Researcher: The target is an LPD16 domain-containing protein from uncultured Oscillibacter sp.

Target sequence: AEQAAWKIGWNAYLAVECGAGHWDYHLYDEKFNETKSGELEVVGCSINEVRDMVLFENKLERRSMTPTDHGMLMEKAAMREQEAQAEKRESVLGQLSALKSGQKDKPSPAPEKKHREESR

Starting minibinder: MASKLLRELLKLLRKLKKNRKSIDSKVLKIVFQEFYQAYREMRKRGSLTEEDKKMGAEIFDIFFELMRKQ

A model of the two together, with the target as the first chain:
């Protein structure tokens, strides 16, 4: 399948891939988080035409476009997505852990530690 | 009908590029937005000749060149 990718300036990336009767595109920030995606229902377009259409639709300038490896970009984006999901999962587990600890007692030890108090 | 639109716009853009004449970028964007809507529809339908596609490619090239010089 026909595909291409570019670095846009110092802080973004564009990837495009040809599908059946359409092109898919993805925009990423400098840390490879996906910032936007979409599709163009167009046919018979060259890679450069698709790039230019995506740039226009997203109000991006063509300057500072440097070709880059599509496969490596998508791999980095996938790794970043996995990291983001893991971060979210750990946050949820941490919240559950805090709830379990809070349910054990009449609360935390420190200052007055009121939970000690009565109690209370 | 499609070819006429493409030829007229290309003729205008070539003139602007050749003469280095400044044009208000807001006006250029408005004109190009109207062209783009029509061009995208033609591309969706797959009804352009090879000559039409070449004109379209040059239109995009000149547009981005003119916008860069703004």

Modeller: All structures and outcomes here are computed predictions, with no experimental check.

Researcher: The first step changes the binder's Gln33 to Glu, Tyr39 to Gly, Arg43 to Gln and Lys44 to Arg. What do the originals touch, and what happens?

Modeller: All sit in helix 2. Gln33 rests on target Phe56, Tyr39 grazes target Glu49, and Lys44 pairs with target Glu41. Arg43 contacts the target from Val42 to Cys45 and forms a salt bridge with Glu49. The set is predicted to be very damaging, leaving no reliable binding pose. Lost Arg43 contacts may contribute, but no substitution is isolated.

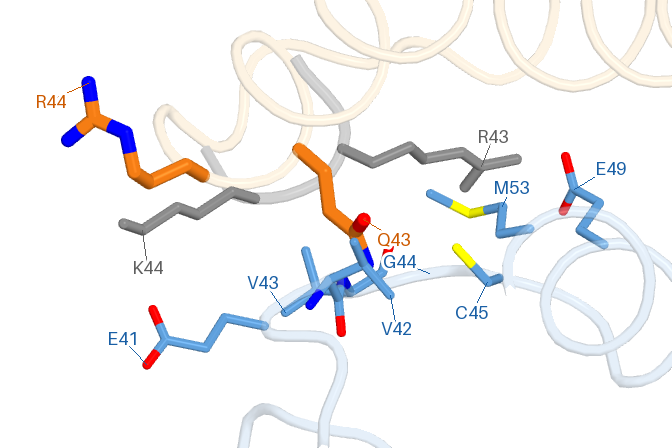
Arg43 to Gln and Lys44 to Arg on the earlier pose, near target Glu41 and Glu49, with old side chains gray, new ones orange and target residues blue. In every panel, a dashed line is a polar contact in that particular model; the text follows the consensus of the predictions, so the two can differ.

Researcher: What about Phe60 to Glu, in helix 3, where the ring lies against target Asp52 and Met53?

Modeller: That is expected to hurt badly, and the binder cannot be placed with confidence. It probably trades useful packing for repulsion from Asp52.

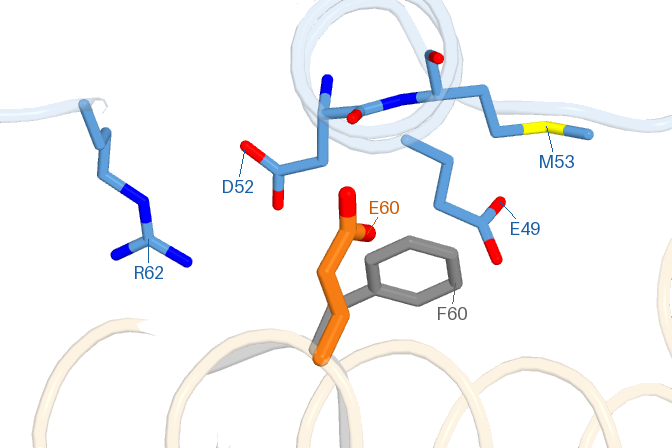
Phe60 to Glu on the earlier pose, near target Asp52 and Met53.

Researcher: And Met55 to Glu, a helix 3 position with no lasting target contact?

Modeller: It is predicted to be advantageous, so this design becomes the template, the best so far on which further steps build. Glu55 makes no lasting contact either, so the interface does not explain the gain.

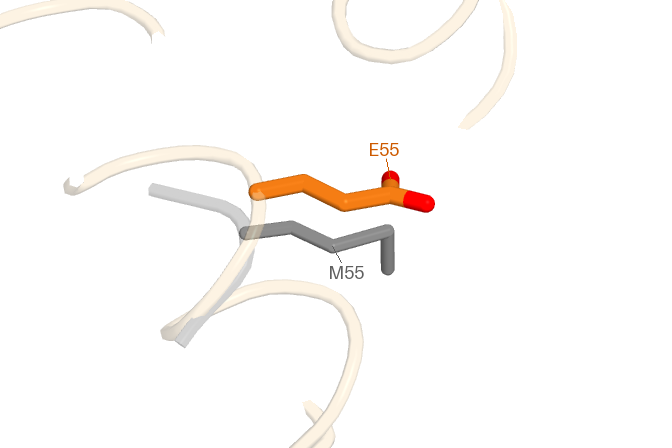
Met55 to Glu, with no target residue close enough to show.

Researcher: Phe63 in helix 3 leans on target Phe56. How does Phe63 to Leu fare?

Modeller: The prediction is severe damage, with no dependable pose. In this arrangement, the smaller leucine may cover the target's ring too poorly.

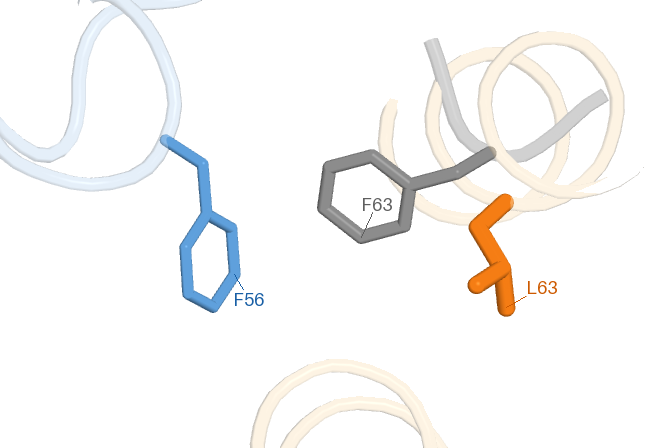
Phe63 to Leu beside target Phe56.

Researcher: What does Phe60 to Lys do, replacing the ring against target Asp52 and Met53?

Modeller: It is expected to hurt greatly, and no clear pose emerges. Since both charges fare poorly, losing the ring's packing probably matters more than the sign of the charge in this template.

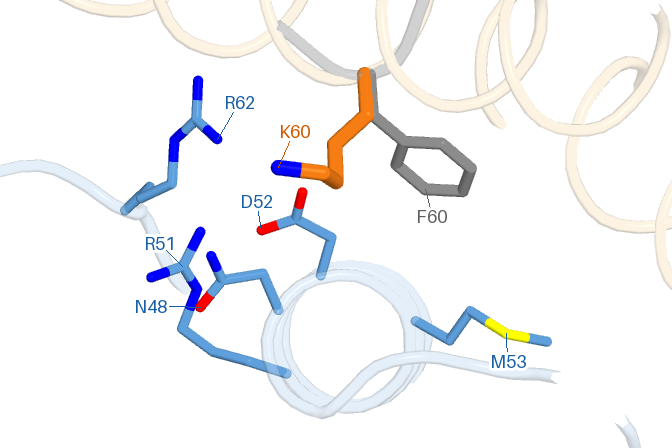
Phe60 to Lys on the earlier pose, near target Asp52, Met53 and Arg62.

Researcher: Tyr36 in helix 2 touches target Met53, Phe56 and Glu57, and hydrogen-bonds to that glutamate. What about Tyr36 to Ile?

Modeller: This is predicted to be damaging. The binder shifts, putting Ile36 against target Glu49 and Met53. Binder Leu28, Lys29 and Phe32 gain contacts, but Gln33 leaves target Phe56, Arg40 loses its salt bridge to target Glu57, and Arg43 leaves target Val42. The new packing apparently does not repay those losses and the missing hydrogen bond.

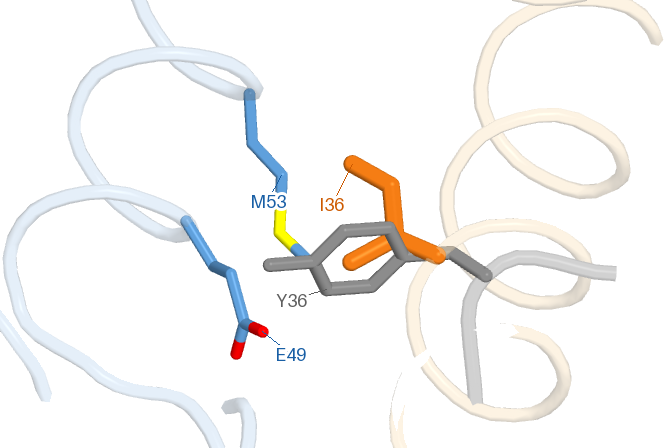
Tyr36 to Ile near target Glu49 and Met53, with the old binder laid onto the new pose.

Researcher: Suppose Phe32 to Tyr, Tyr39 to Trp, Arg40 to Val and Phe64 to Tyr come together?

Modeller: Phe32 touches target Phe56, Tyr39 and Arg40 touch target Met53, and Arg40 also pairs with target Glu57. Phe64, in helix 3, sits against target Asp52, Leu55 and Arg62. The combination is expected to hurt severely, and its placement is uncertain. Burying new hydroxyls could be costly, though the effects cannot be separated.

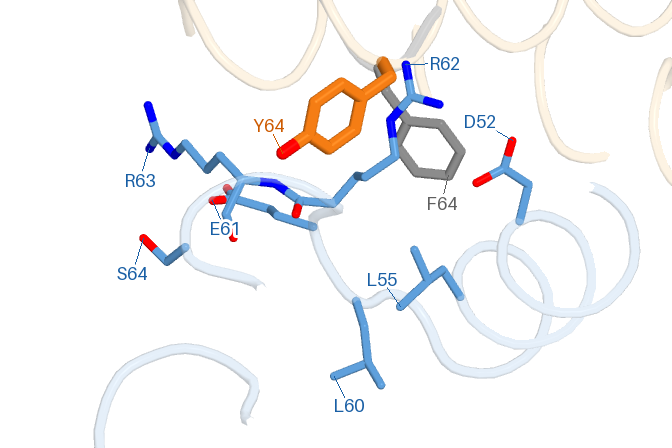
Phe64 to Tyr on the earlier pose, near target Asp52, Leu55 and Arg62.

Researcher: How about Gln33 to Arg, Tyr36 to Leu, Arg40 to Val and Phe63 to Leu?

Modeller: Gln33 and Phe63 touch target Phe56, while Tyr36 and Arg40 both reach target Met53 and Glu57. Together the substitutions are expected to help, and all enter the template. The pose shifts: Arg33 now supplies the salt bridge to target Glu57, Leu36 meets target Cys45, Glu49 and Met53, and Val40 meets target Gly44 and Cys45. Leu63 stays on target Phe56, joined by Leu28, and Lys29 reaches target Glu57, while Arg43 gives up several loop contacts.

Leu63 alone is predicted to be very damaging, so its neighbours evidently matter. The smaller side chains may let helix 2 settle differently, but none can take sole credit.

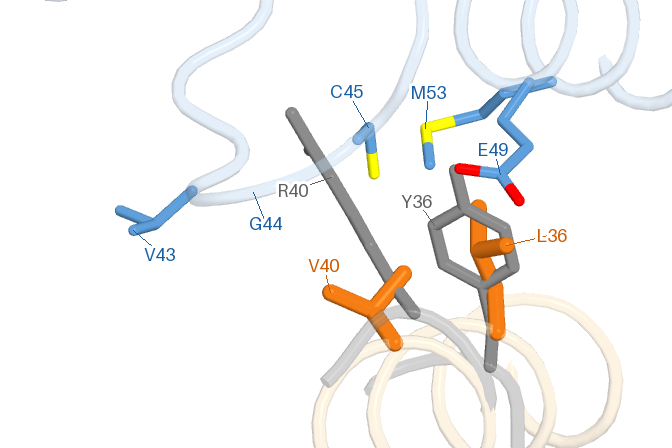
Tyr36 to Leu and Arg40 to Val near target Gly44, Cys45, Glu49 and Met53, with the old binder laid onto the new pose.

Researcher: In this template, Phe60 only brushes target Arg62. What does Phe60 to Lys do here?

Modeller: Here it is predicted to be advantageous, and the template takes it up. Lys60 lies against target Asp52 and Arg62, forming a salt bridge with Asp52. With the ring now doing little, that attraction probably outweighs both its removal and the nearby positive charge of Arg62. The same substitution can have opposite effects in different poses.

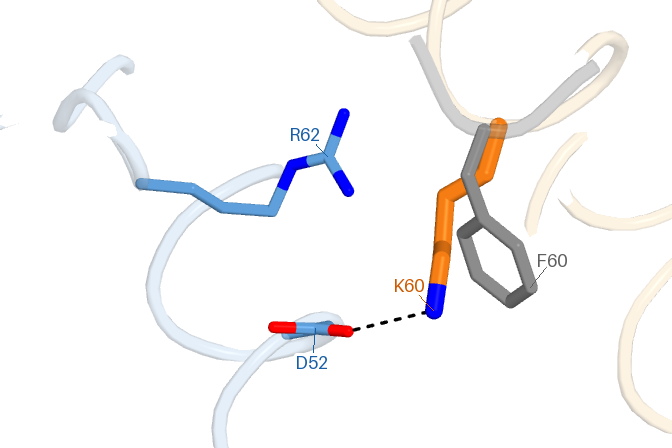
Phe60 to Lys beside target Asp52 and Arg62.

Researcher: Next come Phe32 to Gln, Arg33 to Met, Leu63 to Met and Gln70 to Lys. What is predicted?

Modeller: Phe32 covers target Asp52, Met53 and Phe56, and Arg33 touches target Met53 and pairs with Glu57. Leu63 meets target Phe56, and the terminal Gln70 grazes target Lys59. The set is predicted to be highly damaging, with no trustworthy pose. Losing an aromatic contact and a salt bridge together is a plausible cause.

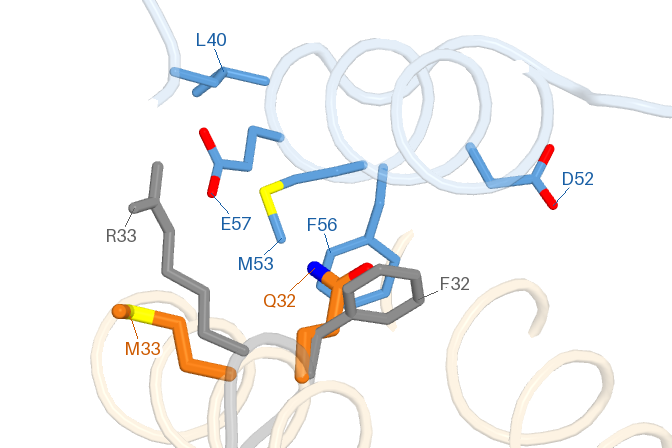
Phe32 to Gln and Arg33 to Met on the earlier pose, near target Met53, Phe56 and Glu57.

Researcher: Arg43 hydrogen-bonds to the backbone of target Gly44 and pairs with Glu49. What about Arg43 to Leu?

Modeller: On its own, it is expected to hurt badly. No convincing pose remains, likely because leucine's side chain can make neither polar interaction.

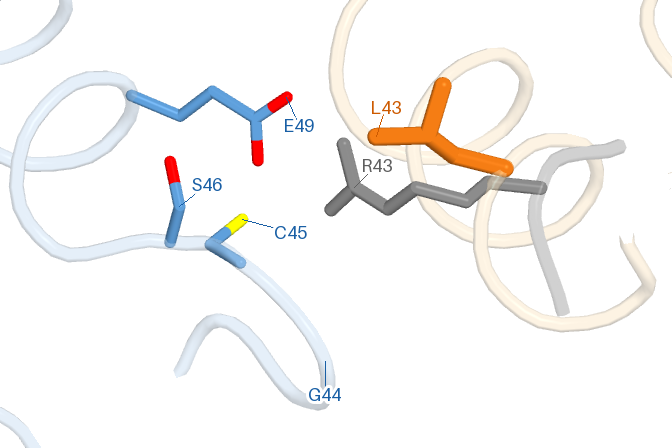
Arg43 to Leu on the earlier pose, near target Gly44 and Glu49.

Researcher: And Met67 to Phe, in helix 3, where methionine touches target Phe56 and Lys59?

Modeller: Heavy damage is predicted. Phe67 touches the same residues, so the contacts do not explain it. A rigid ring may fit less well than a flexible chain.

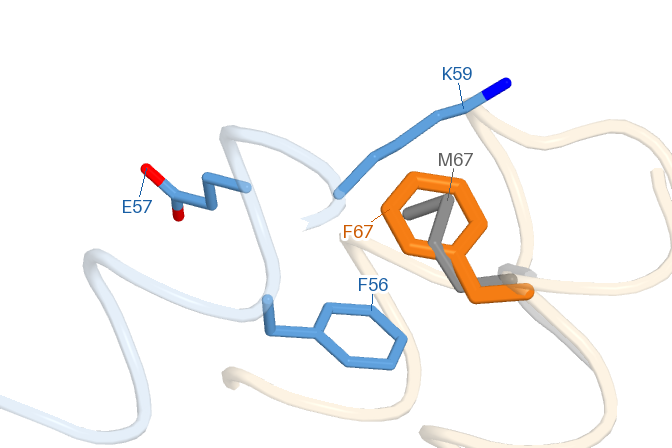
Met67 to Phe near target Phe56 and Lys59.

Researcher: Lys26 in helix 2 has no persistent target contact. What comes of Lys26 to Glu?

Modeller: It is predicted to be tolerated, with about no change, so the template keeps Lys26. Glu26 also makes no persistent contact, which probably explains the indifference.

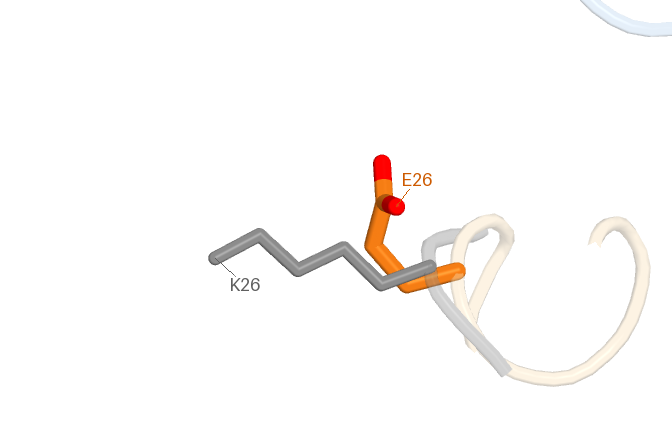
Lys26 to Glu, with no target residue close enough to show.

Researcher: Phe64 now contacts target Asp52, Leu55, Phe56 and Arg62. How does Phe64 to Ala do?

Modeller: That is expected to hurt greatly. Ala64 only skims target Phe56, and binder Leu28 and Lys29 lose their packing on target Phe56 and Glu57. The ring seems to steady the interface beyond its own helix.

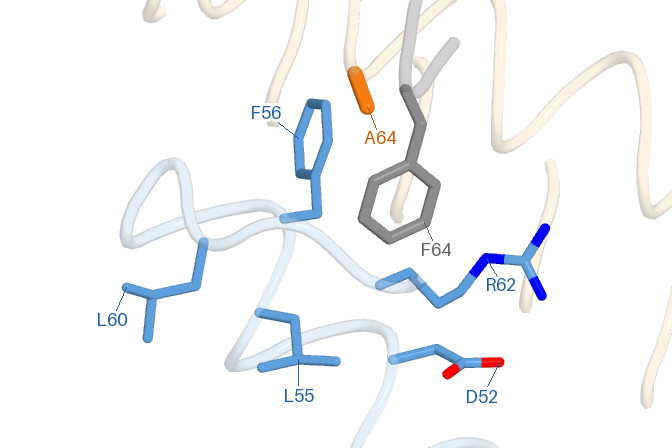
Phe64 to Ala near target Asp52, Leu55, Phe56 and Arg62.

Researcher: What about Lys29 to Arg, Leu36 to Tyr, Val40 to Phe and Phe64 to Glu?

Modeller: Lys29 rests on target Glu57, Leu36 and Val40 lie around target Cys45, and Phe64 covers the patch just described. This step is predicted to be very damaging, without a reliable pose. Larger rings may crowd the target's loop, and Glu64 would put a negative charge near target Asp52, but the blame cannot be divided.

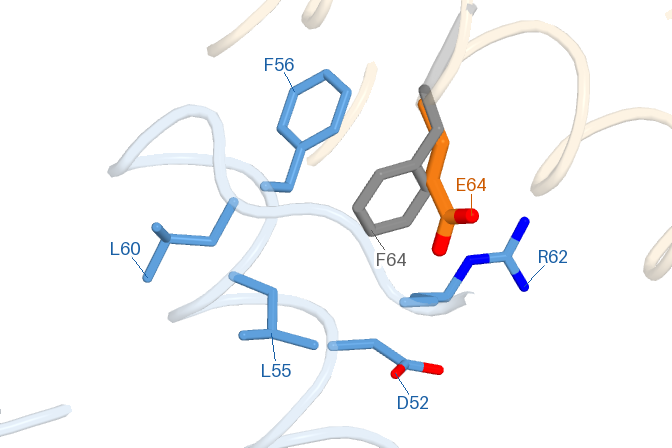
Phe64 to Glu on the earlier pose, near target Asp52, Leu55 and Phe56.

Researcher: Ser25 in helix 2 makes no consistent target contact. What does Ser25 to Asp change?

Modeller: It is expected to be neutral, and the template stays as it is. Asp25 does form a salt bridge with target Lys59, but an exposed ion pair may gain little over contact with water.

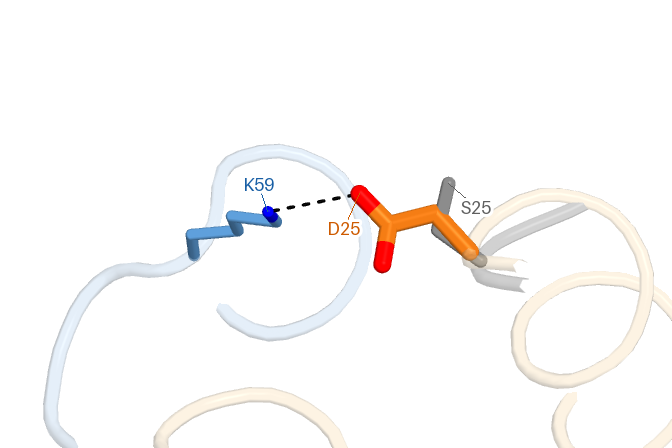
Ser25 to Asp beside target Lys59.

Researcher: And Leu28 to Tyr, Lys60 to Gln, Phe64 to Trp and Met67 to Leu?

Modeller: Leu28, Phe64 and Met67 all touch target Phe56, while Lys60 pairs with target Asp52. The group is expected to hurt severely, leaving the pose unresolved. Reshaping the packing around Phe56 while removing a salt bridge may be responsible.

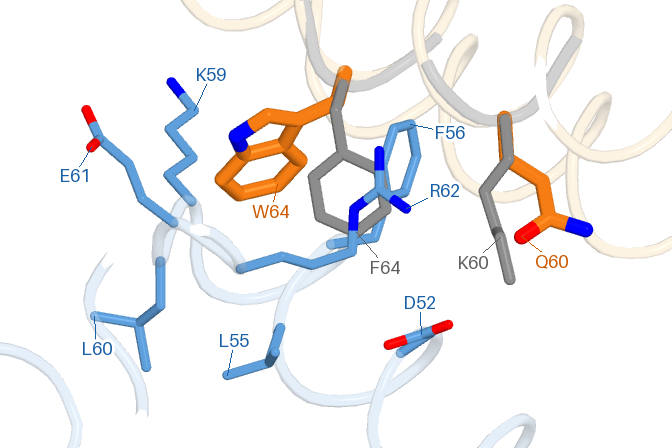
Phe64 to Trp and Lys60 to Gln on the earlier pose, near target Asp52, Phe56 and Arg62.

Researcher: Which design is best overall?

Modeller: The template carrying Gln33 to Arg, Tyr36 to Leu, Arg40 to Val, Met55 to Glu, Phe60 to Lys and Phe63 to Leu. It is predicted to be far better than the start, with a confidently modelled interface.

Final sequence: MASKLLRELLKLLRKLKKNRKSIDSKVLKIVFREFLQAYVEMRKRGSLTEEDKKEGAEIKDILFELMRKQ

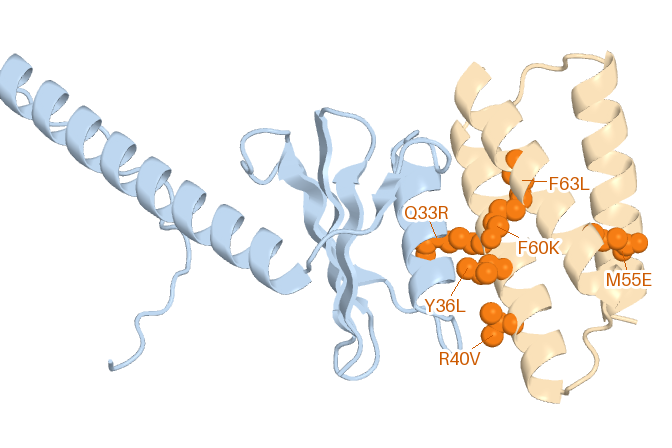
The final complex, with the target pale blue, the binder pale orange and side chains that differ from the start as orange spheres.

Researcher: What does this target want from a binder?

Modeller: The predictions favor hydrophobic side chains around target Phe56, supplied by binder Leu28, Phe32, Leu63, Phe64 and Met67. Single substitutions particularly support the large ring at 64 and methionine at 67. Compact Leu36 and Val40 suit the surface near target Cys45, though their evidence comes from combined substitutions.

Around that packing, the predictions favor positive charges facing the target's acids: Arg33 to meet Glu57, Arg43 to meet Glu49 and the Gly44 backbone, and Lys60 to meet Asp52. Binder Asp61 also pairs with target Arg62. Lys60 and Leu63 suit only the shifted arrangement, while the original prefers phenylalanine at both positions.

They argue against leucine at binder position 43, alanine at 64 and phenylalanine at 67, and suggest little reward for an extra salt bridge from position 25.